# A Small Binder on a Pseudomonas DUF3757 Domain: One Edit at a Time

## The surface the binder covers

The target is a DUF3757 domain-containing protein from Pseudomonas. The binder lies across a sheet of target strands that mixes charge (K54, E56, R76, E92, R101) with aromatic rings (F99, Y105, Y130). Loops border this sheet: M39, P58 and Q59 on one, S80 and Q81 on another, D97 on a third.

Target sequence: MFKTITASAVLFSVLCSSVFADTAECPATASIKQQQESMGYSYTAPGPGGSVWKGENPQAQAGDLATFKFTAAAYRAKSSQGNTDVVSCDFEGTAQDAFARMTLYSFKDWKAAQGSKWQEQAPKPDEVAYCNATKQAECVFDYSALVK

The binder is a 72-residue miniprotein. Helix 2, helix 3 and the loop between them make the contacts. In the starting design, W43 of the loop covers the target's M39, E56 and P58, while K53 and K57 of helix 3 pair with E92.

Starting binder sequence: MSEILKELRAMLEELKAKGDEATEEEYEAFMDKLDELYKEKGWAPMGGVLTPKMKEKMLVFVEKLIQKVEAQ

The predicted pose of the binder on its target:
């Protein structure tokens, strides 16, 4: 009766898949803070593990933040800036230049969450994955570590 | 003013001329060049990605930005 041992190996593989440690999404719109700069405004929001989402809009105005809505997320494995595994989160306001792209780098082993609206579930290293949605919870992703 | 600004302007004009024929790779290179300017200015970079919805908006945004930076 050797068939029963084979079934145990299959179950073991499934358990390994479910150990993927962390999930994340773009910051809540209400958590975004705006700081005046010499040119326009910068934006910050709390990120996973004490990290900080950051964005800059040299053409922004003080009133823009109150009008922001989440519109999209994107993931890119490669960057010309020497940083990799960037997630970007787009927020658009009602004024013409009311916009913030908030970024975090180094999401190791990024993967689109099951049931999310990510258009590419596991893109090749030189491809961009997009998530066009109106709620951050529609663009949830998994990652193993947020590494410097 | 700077070499980064000159290169960004050249890329902007190329993308405007190509319109719908511009490739995803060309837009990514454009956004990476914008991040070089952001880094030079001490601004938090945008990550070098561009969603399809944002393409037209970013061309207008960068055109205004170049003018504003040049005016300093």
């Amino acid at each position: 009766m050797f068939k029963t041992i084979t079934a145990s190996a299959v179950l073991f593989s499934v358990l390994c898949s479910s150990v993927f440690a962390d999930t994340a999404e773009c910051p809540a719109t209400a958590s975004i803070k705006q700081q005046q700069e010499s040119m326009g405004y910068s934006y910050t929001a709390p990120g996973p593990g004490g990290s900080v989402w950051k964005g800059e809009n040299p053409q922004a105005q003080a009133g823009d933040l109150a009008t922001f809505k989440f519109t999209a997320a994107a993931y890119r494995a490669k960057s010309s800036q020497g940083n990799t595994d960037v997630v970007s989160c787009d927020f658009e306001g009602t004024a013409q230049d009311a916009f913030a792209r908030m970024t975090l780098y180094s999401f190791k082993d990024w993967k689109a969450a099951q049931g999310s609206k990510w258009q590419e579930q596991a893109p090749k290293p030189d491809e961009v994955a997009y998530c066009n949605a109106t709620k951050q919870a529609e663009c949830v992703f998994d990652y193993s570590a947020l590494v410097k | 003013m700077s070499e980064i600004l000159k290169e960004l302007r050249a890329m902007l004009e190329e993308l405007k001329a190509k319109g719908d024929e511009a490739t995803e790779e060309e837009y990514e290179a454009f956004m990476d060049k914008l991040d070089e300017l952001y880094k030079e200015k001490g601004w938090a970079p945008m990550g070098g990605v561009l969603t399809p919805k944002m393409k037209e908006k970013m061309l207008v945004f960068v055109e205004k930005l170049i003018q504003k930076v040049e005016a300093q």

Everything said here about structure and binding is computed; none of it has been measured in a laboratory. Each design changes the running best, and its edits are kept only if the result is predicted to bind better.

## Around P58 and Y105

Hypothetically, would Y38R make this binder worse at binding the target or better? Worse, by prediction. Y38 sits on helix 2, where its ring lightly touches the target's E56 and P58. R38 forms a salt bridge with E56 instead, and the binder's K64 gains contact with Q59. The new charge pair apparently doesn't make up for the lost aromatic ring. The running best is unchanged.

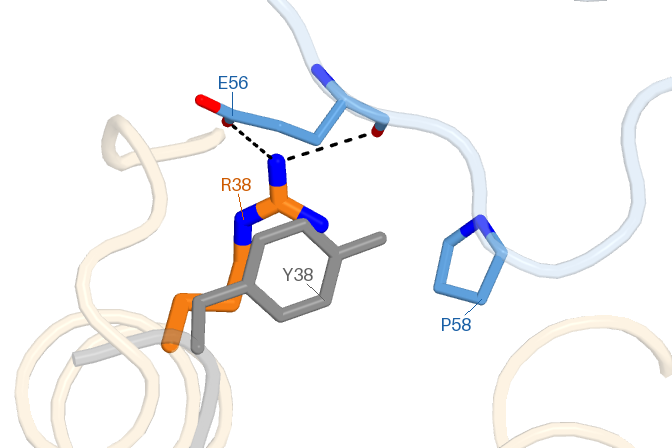
Y38R in close-up, with the old side chain in gray, the new one in orange and the target's E56 and P58 in blue. Dashes in these pictures mark polar contacts in a single prediction; the text goes by what most predictions agree on, which may be fewer bonds.

Following K68L, how does the binder compare with the running best in its binding to the target? It is predicted to bind comparably. K68, on helix 3, rests against the target's M39 and hydrogen-bonds to the backbone of P58. L68 keeps M39 and packs against P58, while the binder's P45 loses its contact with Y105. A greasy contact seems to stand in well enough for a polar one. The edit isn't carried forward.

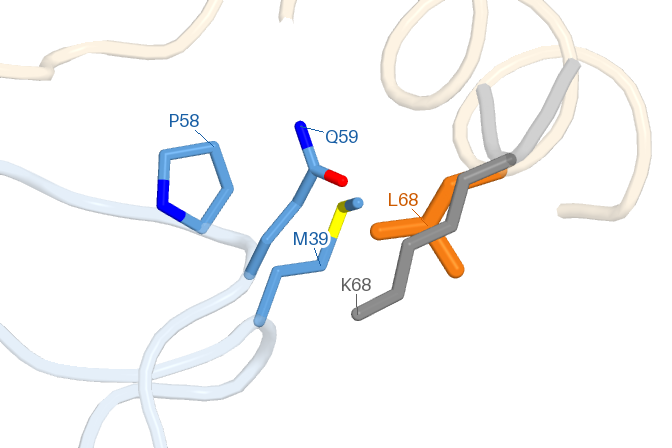
K68L beside the target's M39, P58 and Q59.

Would P45T likely compromise the hold of the binder on the target? Yes, the prediction is a weaker hold. P45 is in the loop, where its backbone hydrogen-bonds to the target's T103 and its ring packs against Y105. T45 has only a hydrogen bond to Y105, and the binder's V49 and Q72 lose V128 and M39. Proline's greasy surface may suit Y105 better than threonine's smaller, more polar one. Still, K68L also loses the P45–Y105 packing at no predicted cost, so that contact is unlikely to be the whole story. The running best stays.

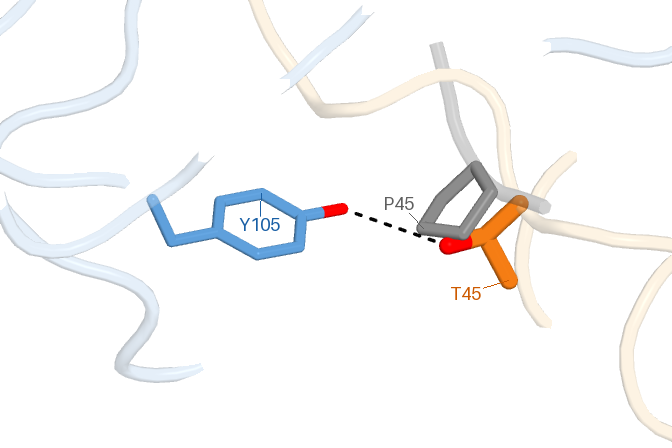
P45T beside the target's Y105.

Is K68I deleterious to binding of the target? No, it is predicted to be neutral. I68 keeps the contact with the target's M39 and adds Q59, but gives up the lysine's hydrogen bond to the backbone of P58. Elsewhere, the binder's P45 loses Y105 and K53 loses its salt bridge with E92. As with leucine, a greasy side chain seems an acceptable substitute for lysine here. The edit is not kept.

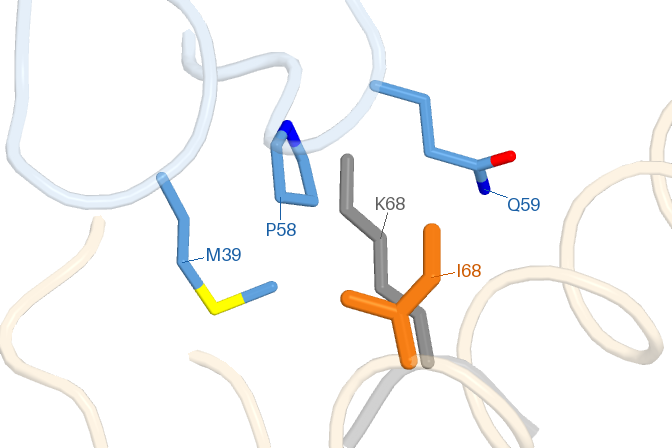
K68I beside the target's M39, P58 and Q59.

## From R101 to E92

Is the M31W variant a poorer binder of the target than the running best? Yes, it is predicted to be poorer. M31, on helix 2, only grazes the target's R101, and W31 finds no lasting partner at all. The binder's A44 gains a backbone hydrogen bond to E56 and M54 gains contact with E92, but P45 loses Y105, V49 loses V128 and K53 loses its salt bridge with E92. A large ring with nothing to cover may simply disturb its surroundings. The running best is retained.

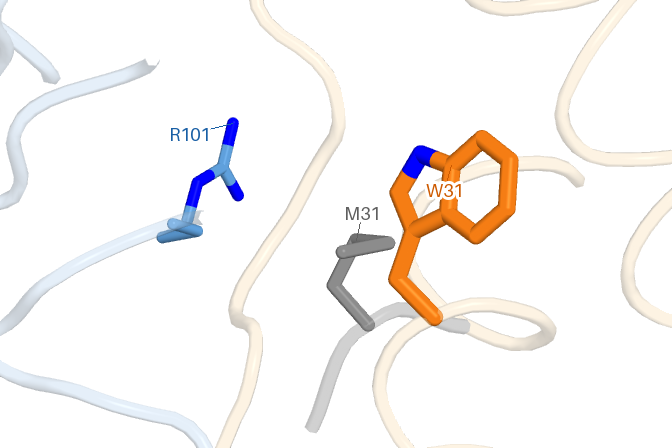
M31W beside the target's R101.

Please excuse the basic question, but what does G47S/V69E do to affinity for the target? It reduces it, by prediction. G47 is in the loop, and its backbone hydrogen bond moves from the target's Y105 to R101 when it becomes S47. On helix 3, residue 69 brushes M39 both before and after. The binder's W43 and Q72 both lose M39. The contacts don't show which edit is responsible, so neither can be blamed alone. Both are dropped.

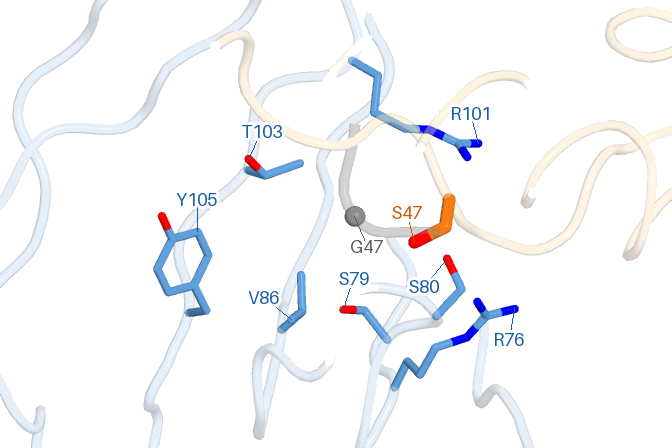
G47S beside the target's R76, S79, S80, V86, R101, T103 and Y105.

Hypothetically, would K57H make this binder worse at binding the target or better? Worse, the prediction says. K57, on helix 3, forms a salt bridge with the target's E92; H57 has no steady contact. The binder's D32 also loses its packing against S80. Histidine is mostly uncharged at neutral pH, so it is probably a poor stand-in for lysine opposite an acidic residue. K57 remains.

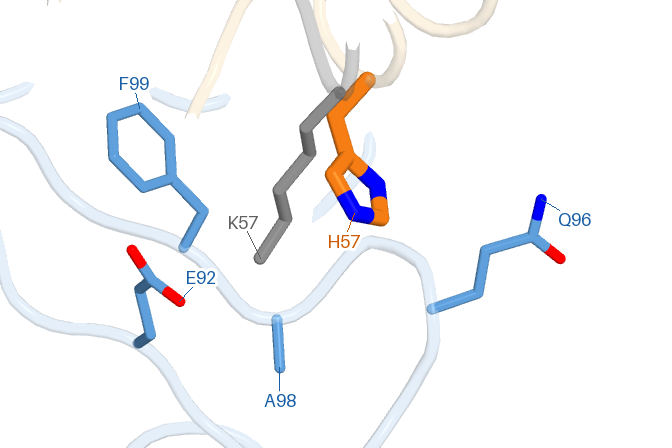
K57H beside the target's E92, Q96, A98 and F99.

Following G48Y, how does the binder compare with the running best in its binding to the target? It is predicted to bind worse. G48, in the loop, offers a backbone hydrogen bond to the target's R76. Y48 packs against R76 and V128, and its backbone bonds to R101 instead. The binder's A44, L50 and M54 gain contacts with E56, Y130 and E92, yet neighboring V49 loses its packing on A74 and V128 and its backbone bond to R101. The bulky ring probably crowds V49 out. The glycine stays.

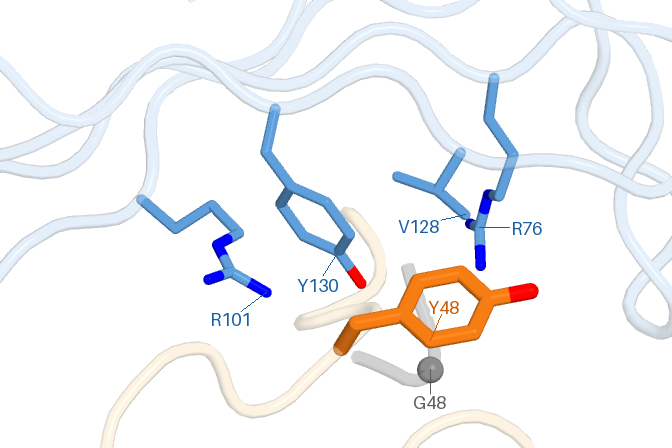
G48Y, with the old binder laid onto the new pose, beside the target's R76, R101, V128 and Y130.

## The loop and the R76 edge

Would T51S likely compromise the hold of the binder on the target? Unlikely; the hold is predicted to tighten. T51, at the end of the loop, packs against the target's Y130, whereas S51 merely brushes N132. The binder's P45 gains contact with Q81, and F61 loses P58. These contacts don't explain the improvement, since the edited position itself touches less than before. S51 is carried forward into the running best.

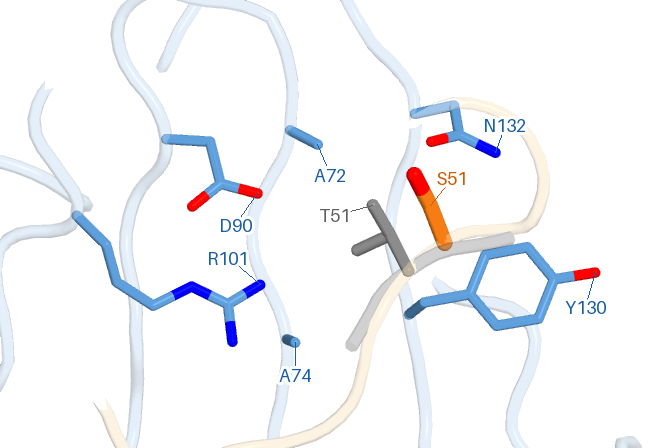
T51S beside the target's A72, A74, D90, R101, Y130 and N132.

Is D32Y deleterious to binding of the target? No, it is predicted to be advantageous. D32, on helix 2, forms a salt bridge with the target's R76. Y32 instead hydrogen-bonds to the backbone of K78 and packs against S79 and S80. The binder's E28 takes up the salt bridge with R76, and D35 now hydrogen-bonds to S80 and packs on it. Tyrosine likely helps by pairing a broad ring with a polar group, while R76 keeps an acidic partner. Y32 joins S51 in the running best.

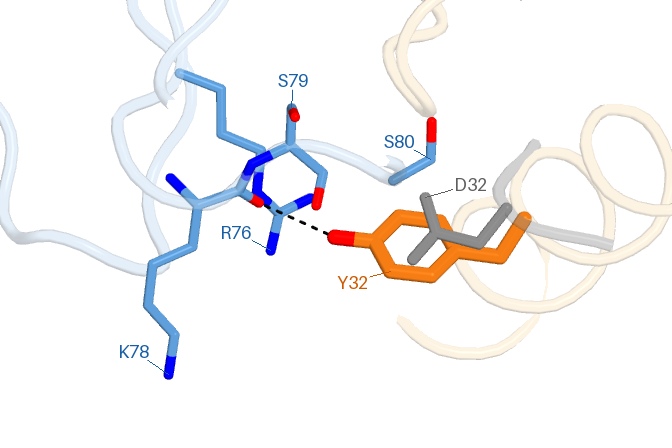
D32Y beside the target's R76, K78, S79 and S80.

Is the A44I/L50A variant a poorer binder of the target than the running best? No, it is predicted to be a better one. Both residues are in the loop. I44 keeps A44's packing on the target's K54 and G55 and its backbone hydrogen bond to E56, and adds packing on E56. A50 preserves L50's backbone bond to Y130. The binder's V49 gains A74 and R101, and S51 gains a hydrogen bond to R101 but loses Y130; M46 and G47 lose backbone bonds to R101 and Y105. Isoleucine's larger greasy surface may help, but the two edits can't be separated. Both are carried forward.

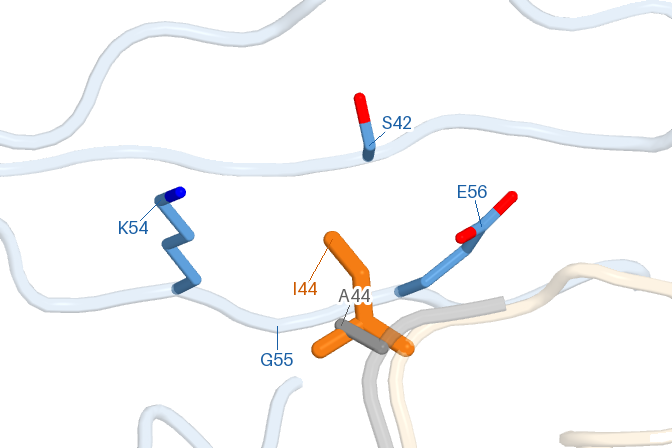
A44I beside the target's S42, K54, G55 and E56.

## Q59, S80 and the loop between them

Please excuse the basic question, but what does F61Q do to affinity for the target? It reduces it sharply, by prediction. F61, on helix 3, packs against the target's N57 and Q59, and its backbone hydrogen-bonds to Q59. Q61 packs on Q59 and F99, without that backbone bond. The binder's E24 and M54 gain Y130 and D90, but Y32 loses K78 and S80, and D35 loses its hydrogen bond to S80. A polar side chain probably can't replace the broad ring. F61 stays.

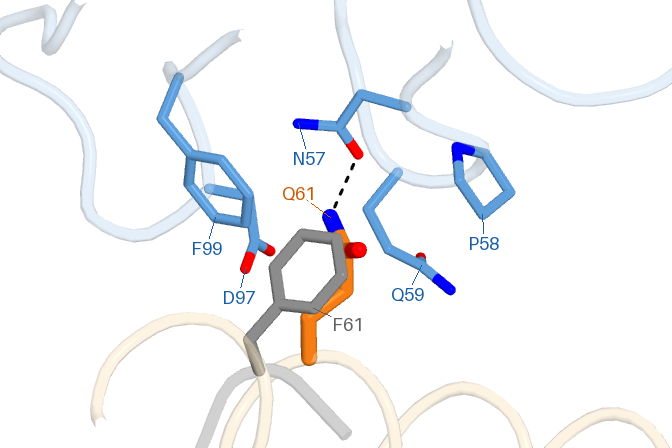
F61Q beside the target's N57, P58, Q59, D97 and F99.

Hypothetically, would Y38H/G47K make this binder worse at binding the target or better? Far worse, according to the prediction. In the running best, Y38 of helix 2 packs on the target's P58, and the backbone of G47 in the loop hydrogen-bonds to S80. With both edits in place, the model settles on no arrangement it can trust, so there are no new contacts to interpret and no way to divide the blame. Neither edit is kept.

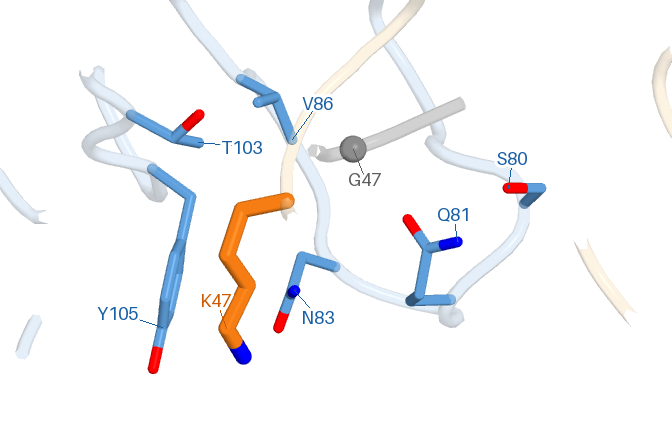
G47K beside the target's S80, Q81, N83, V86, T103 and Y105.

Following S51Y, how does the binder compare with the running best in its binding to the target? It is predicted to bind worse. S51 hydrogen-bonds to the target's R101, while Y51 packs against D90, F99 and R101. The binder's Y32 and K53 gain S79 and N132, but G47 loses its backbone bond to S80 and V49 loses A74. A50's backbone bond shifts from Y130 to R101. The large ring makes contacts of its own, but probably at its neighbors' expense. The serine remains.

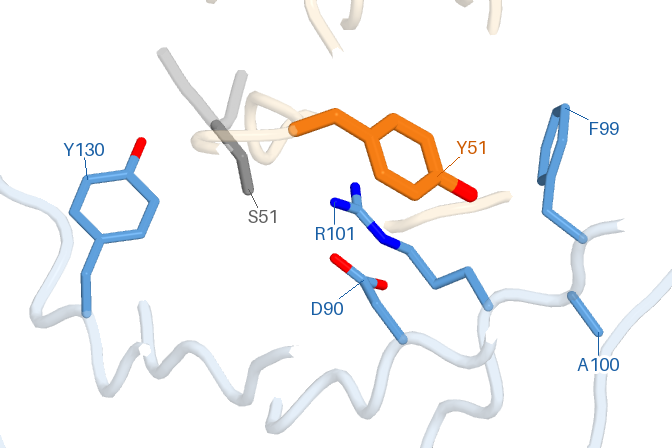
S51Y beside the target's D90, F99, A100, R101 and Y130.

## Helix 3 and the S80 side of helix 2

Would K53R likely compromise the hold of the binder on the target? Unlikely; the predicted hold stays about the same. K53, at the start of helix 3, hydrogen-bonds to the backbone of the target's T71. R53 also bonds to T71, and adds a salt bridge with E92 and packing on N132. Both side chains are positively charged, which may be why they rank alike; the extra contacts bring no predicted gain. The running best keeps its lysine.

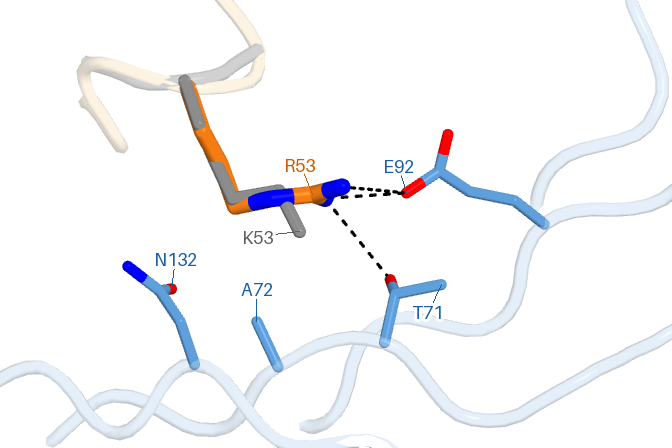
K53R beside the target's T71, A72, E92 and N132.

Is G47N/F61L deleterious to binding of the target? Yes, and the predicted loss is large. G47's backbone bonds to the target's S80 give way to N47 contacts with S79. L61 packs only on F99, giving up N57 and Q59. The binder's S51 and K57 gain contacts, but Y32 loses its bond to the backbone of K78, D35 its packing on S80 and V49 its packing on A74. Leucine lacks phenylalanine's ring, and F61Q alone is also predicted to be far worse, so the F61 change is a plausible contributor. The share due to N47 is unknown. Both edits are dropped.

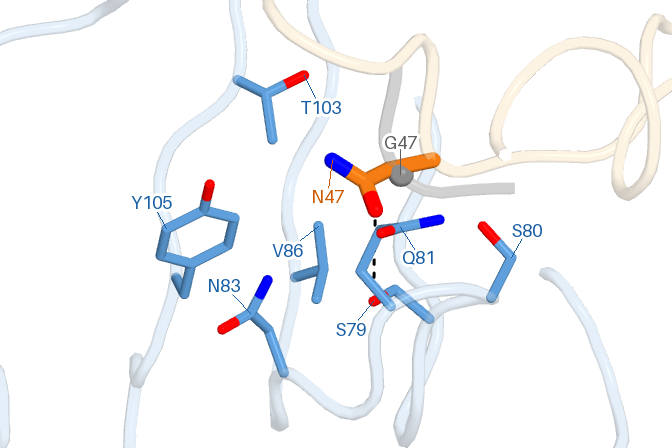
G47N beside the target's S79, S80, Q81, N83, V86, T103 and Y105.

Is the D35S variant a poorer binder of the target than the running best? Yes, much poorer by prediction. D35, on helix 2, hydrogen-bonds to the target's S80 and packs on it; S35 has no steady contact. The binder's Y32 loses both the backbone of K78 and S80, picking up Q81, while P45 loses Q81 and K68 gains a bond to the backbone of P58. Serine is shorter and uncharged, so it probably can't do aspartate's job here. D35 is kept.

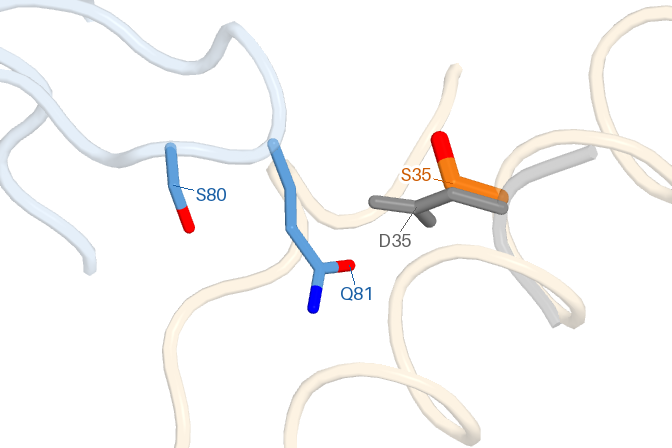
D35S beside the target's S80 and Q81.

Please excuse the basic question, but what does K39D/K68E do to affinity for the target? It leaves it about the same, by prediction. On helix 2, residue 39 only brushes the target's Q81, before and after. On helix 3, E68 packs on Q59 just as K68 does. The binder's Y32 and K64 gain S79 and Q59, and G47 loses its backbone bond to S80. Neither position seems to depend on its positive charge, although the paired edits could mask opposing effects. The running best stands.

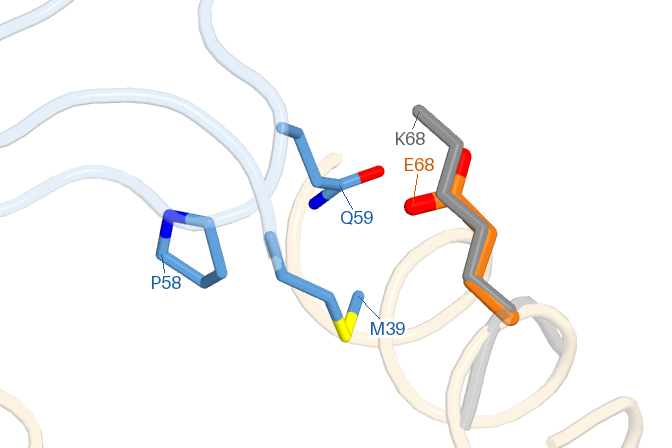
K68E beside the target's M39, P58 and Q59.

Hypothetically, would L65M make this binder worse at binding the target or better? Neither, by prediction. L65, on helix 3, packs on the target's P58 and Q59, with a backbone hydrogen bond to Q59. M65 keeps everything but P58. The binder's M58 gains F99, and S51 swaps its hydrogen bond to R101 for packing on Y130. Leucine and methionine are both greasy and similar in size, which probably explains the tie. The leucine stays.

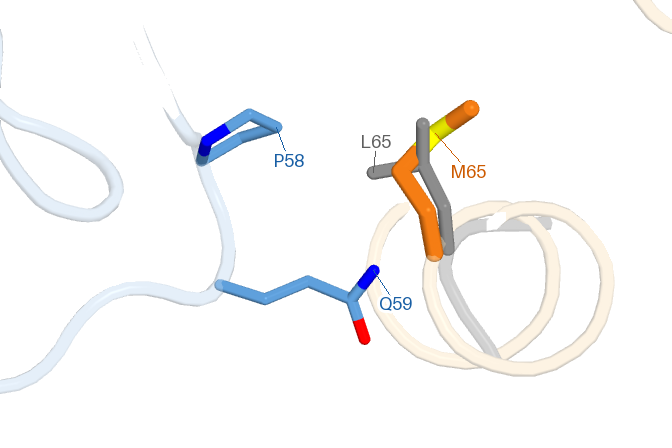
L65M beside the target's P58 and Q59.

## The complete interface

The best design overall carries T51S, D32Y and A44I/L50A, and is predicted to bind far better than the starting design.

Final binder sequence: MSEILKELRAMLEELKAKGDEATEEEYEAFMYKLDELYKEKGWIPMGGVASPKMKEKMLVFVEKLIQKVEAQ

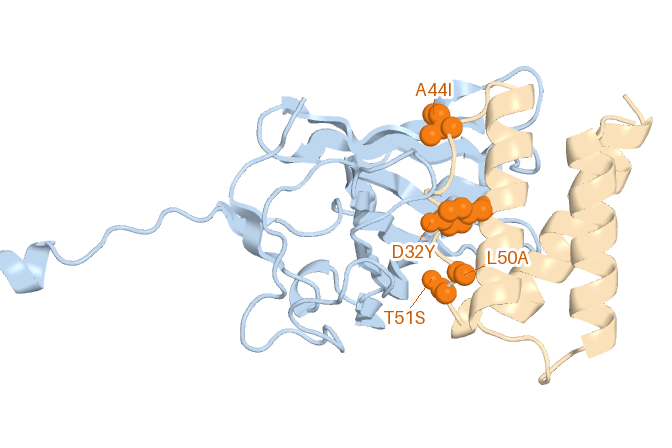
The whole final complex, with the target in pale blue, the binder in pale orange and the side chains that differ from the start as orange spheres.

## What this target wants from a binder

On helix 2, the predictions favor a tyrosine at 32 and an aspartate at 35, which together hold the target's K78 and S80, with E28 pairing with R76. D35 should not be cut down to serine. At 38 they favor tyrosine over arginine, even though arginine finds a charged partner.

In the loop, they favor residues that fit closely. Proline beats threonine at 45, and glycine beats tyrosine at 48. At 51, small serine is preferred to both threonine and tyrosine, though the contacts don't explain its edge over threonine. Isoleucine at 44 with alanine at 50 is favored as a pair. Glycine at 47 looks worth keeping, but every change there came with another edit, so that advice is tentative.

On helix 3, they favor a phenylalanine at 61 against N57 and Q59, and a lysine at 57 facing the acidic E92. Position 53 accepts lysine or arginine, and 65 accepts leucine or methionine. Position 68 is forgiving: leucine and isoleucine match lysine, and glutamate does too, at least alongside K39D.

What to avoid, by these predictions, is bulk without a place to go, as with tryptophan at 31, and the loss of a charge or ring that already has a partner. A new contact is not an improvement in itself: several edits here gain contacts and are still predicted to bind worse.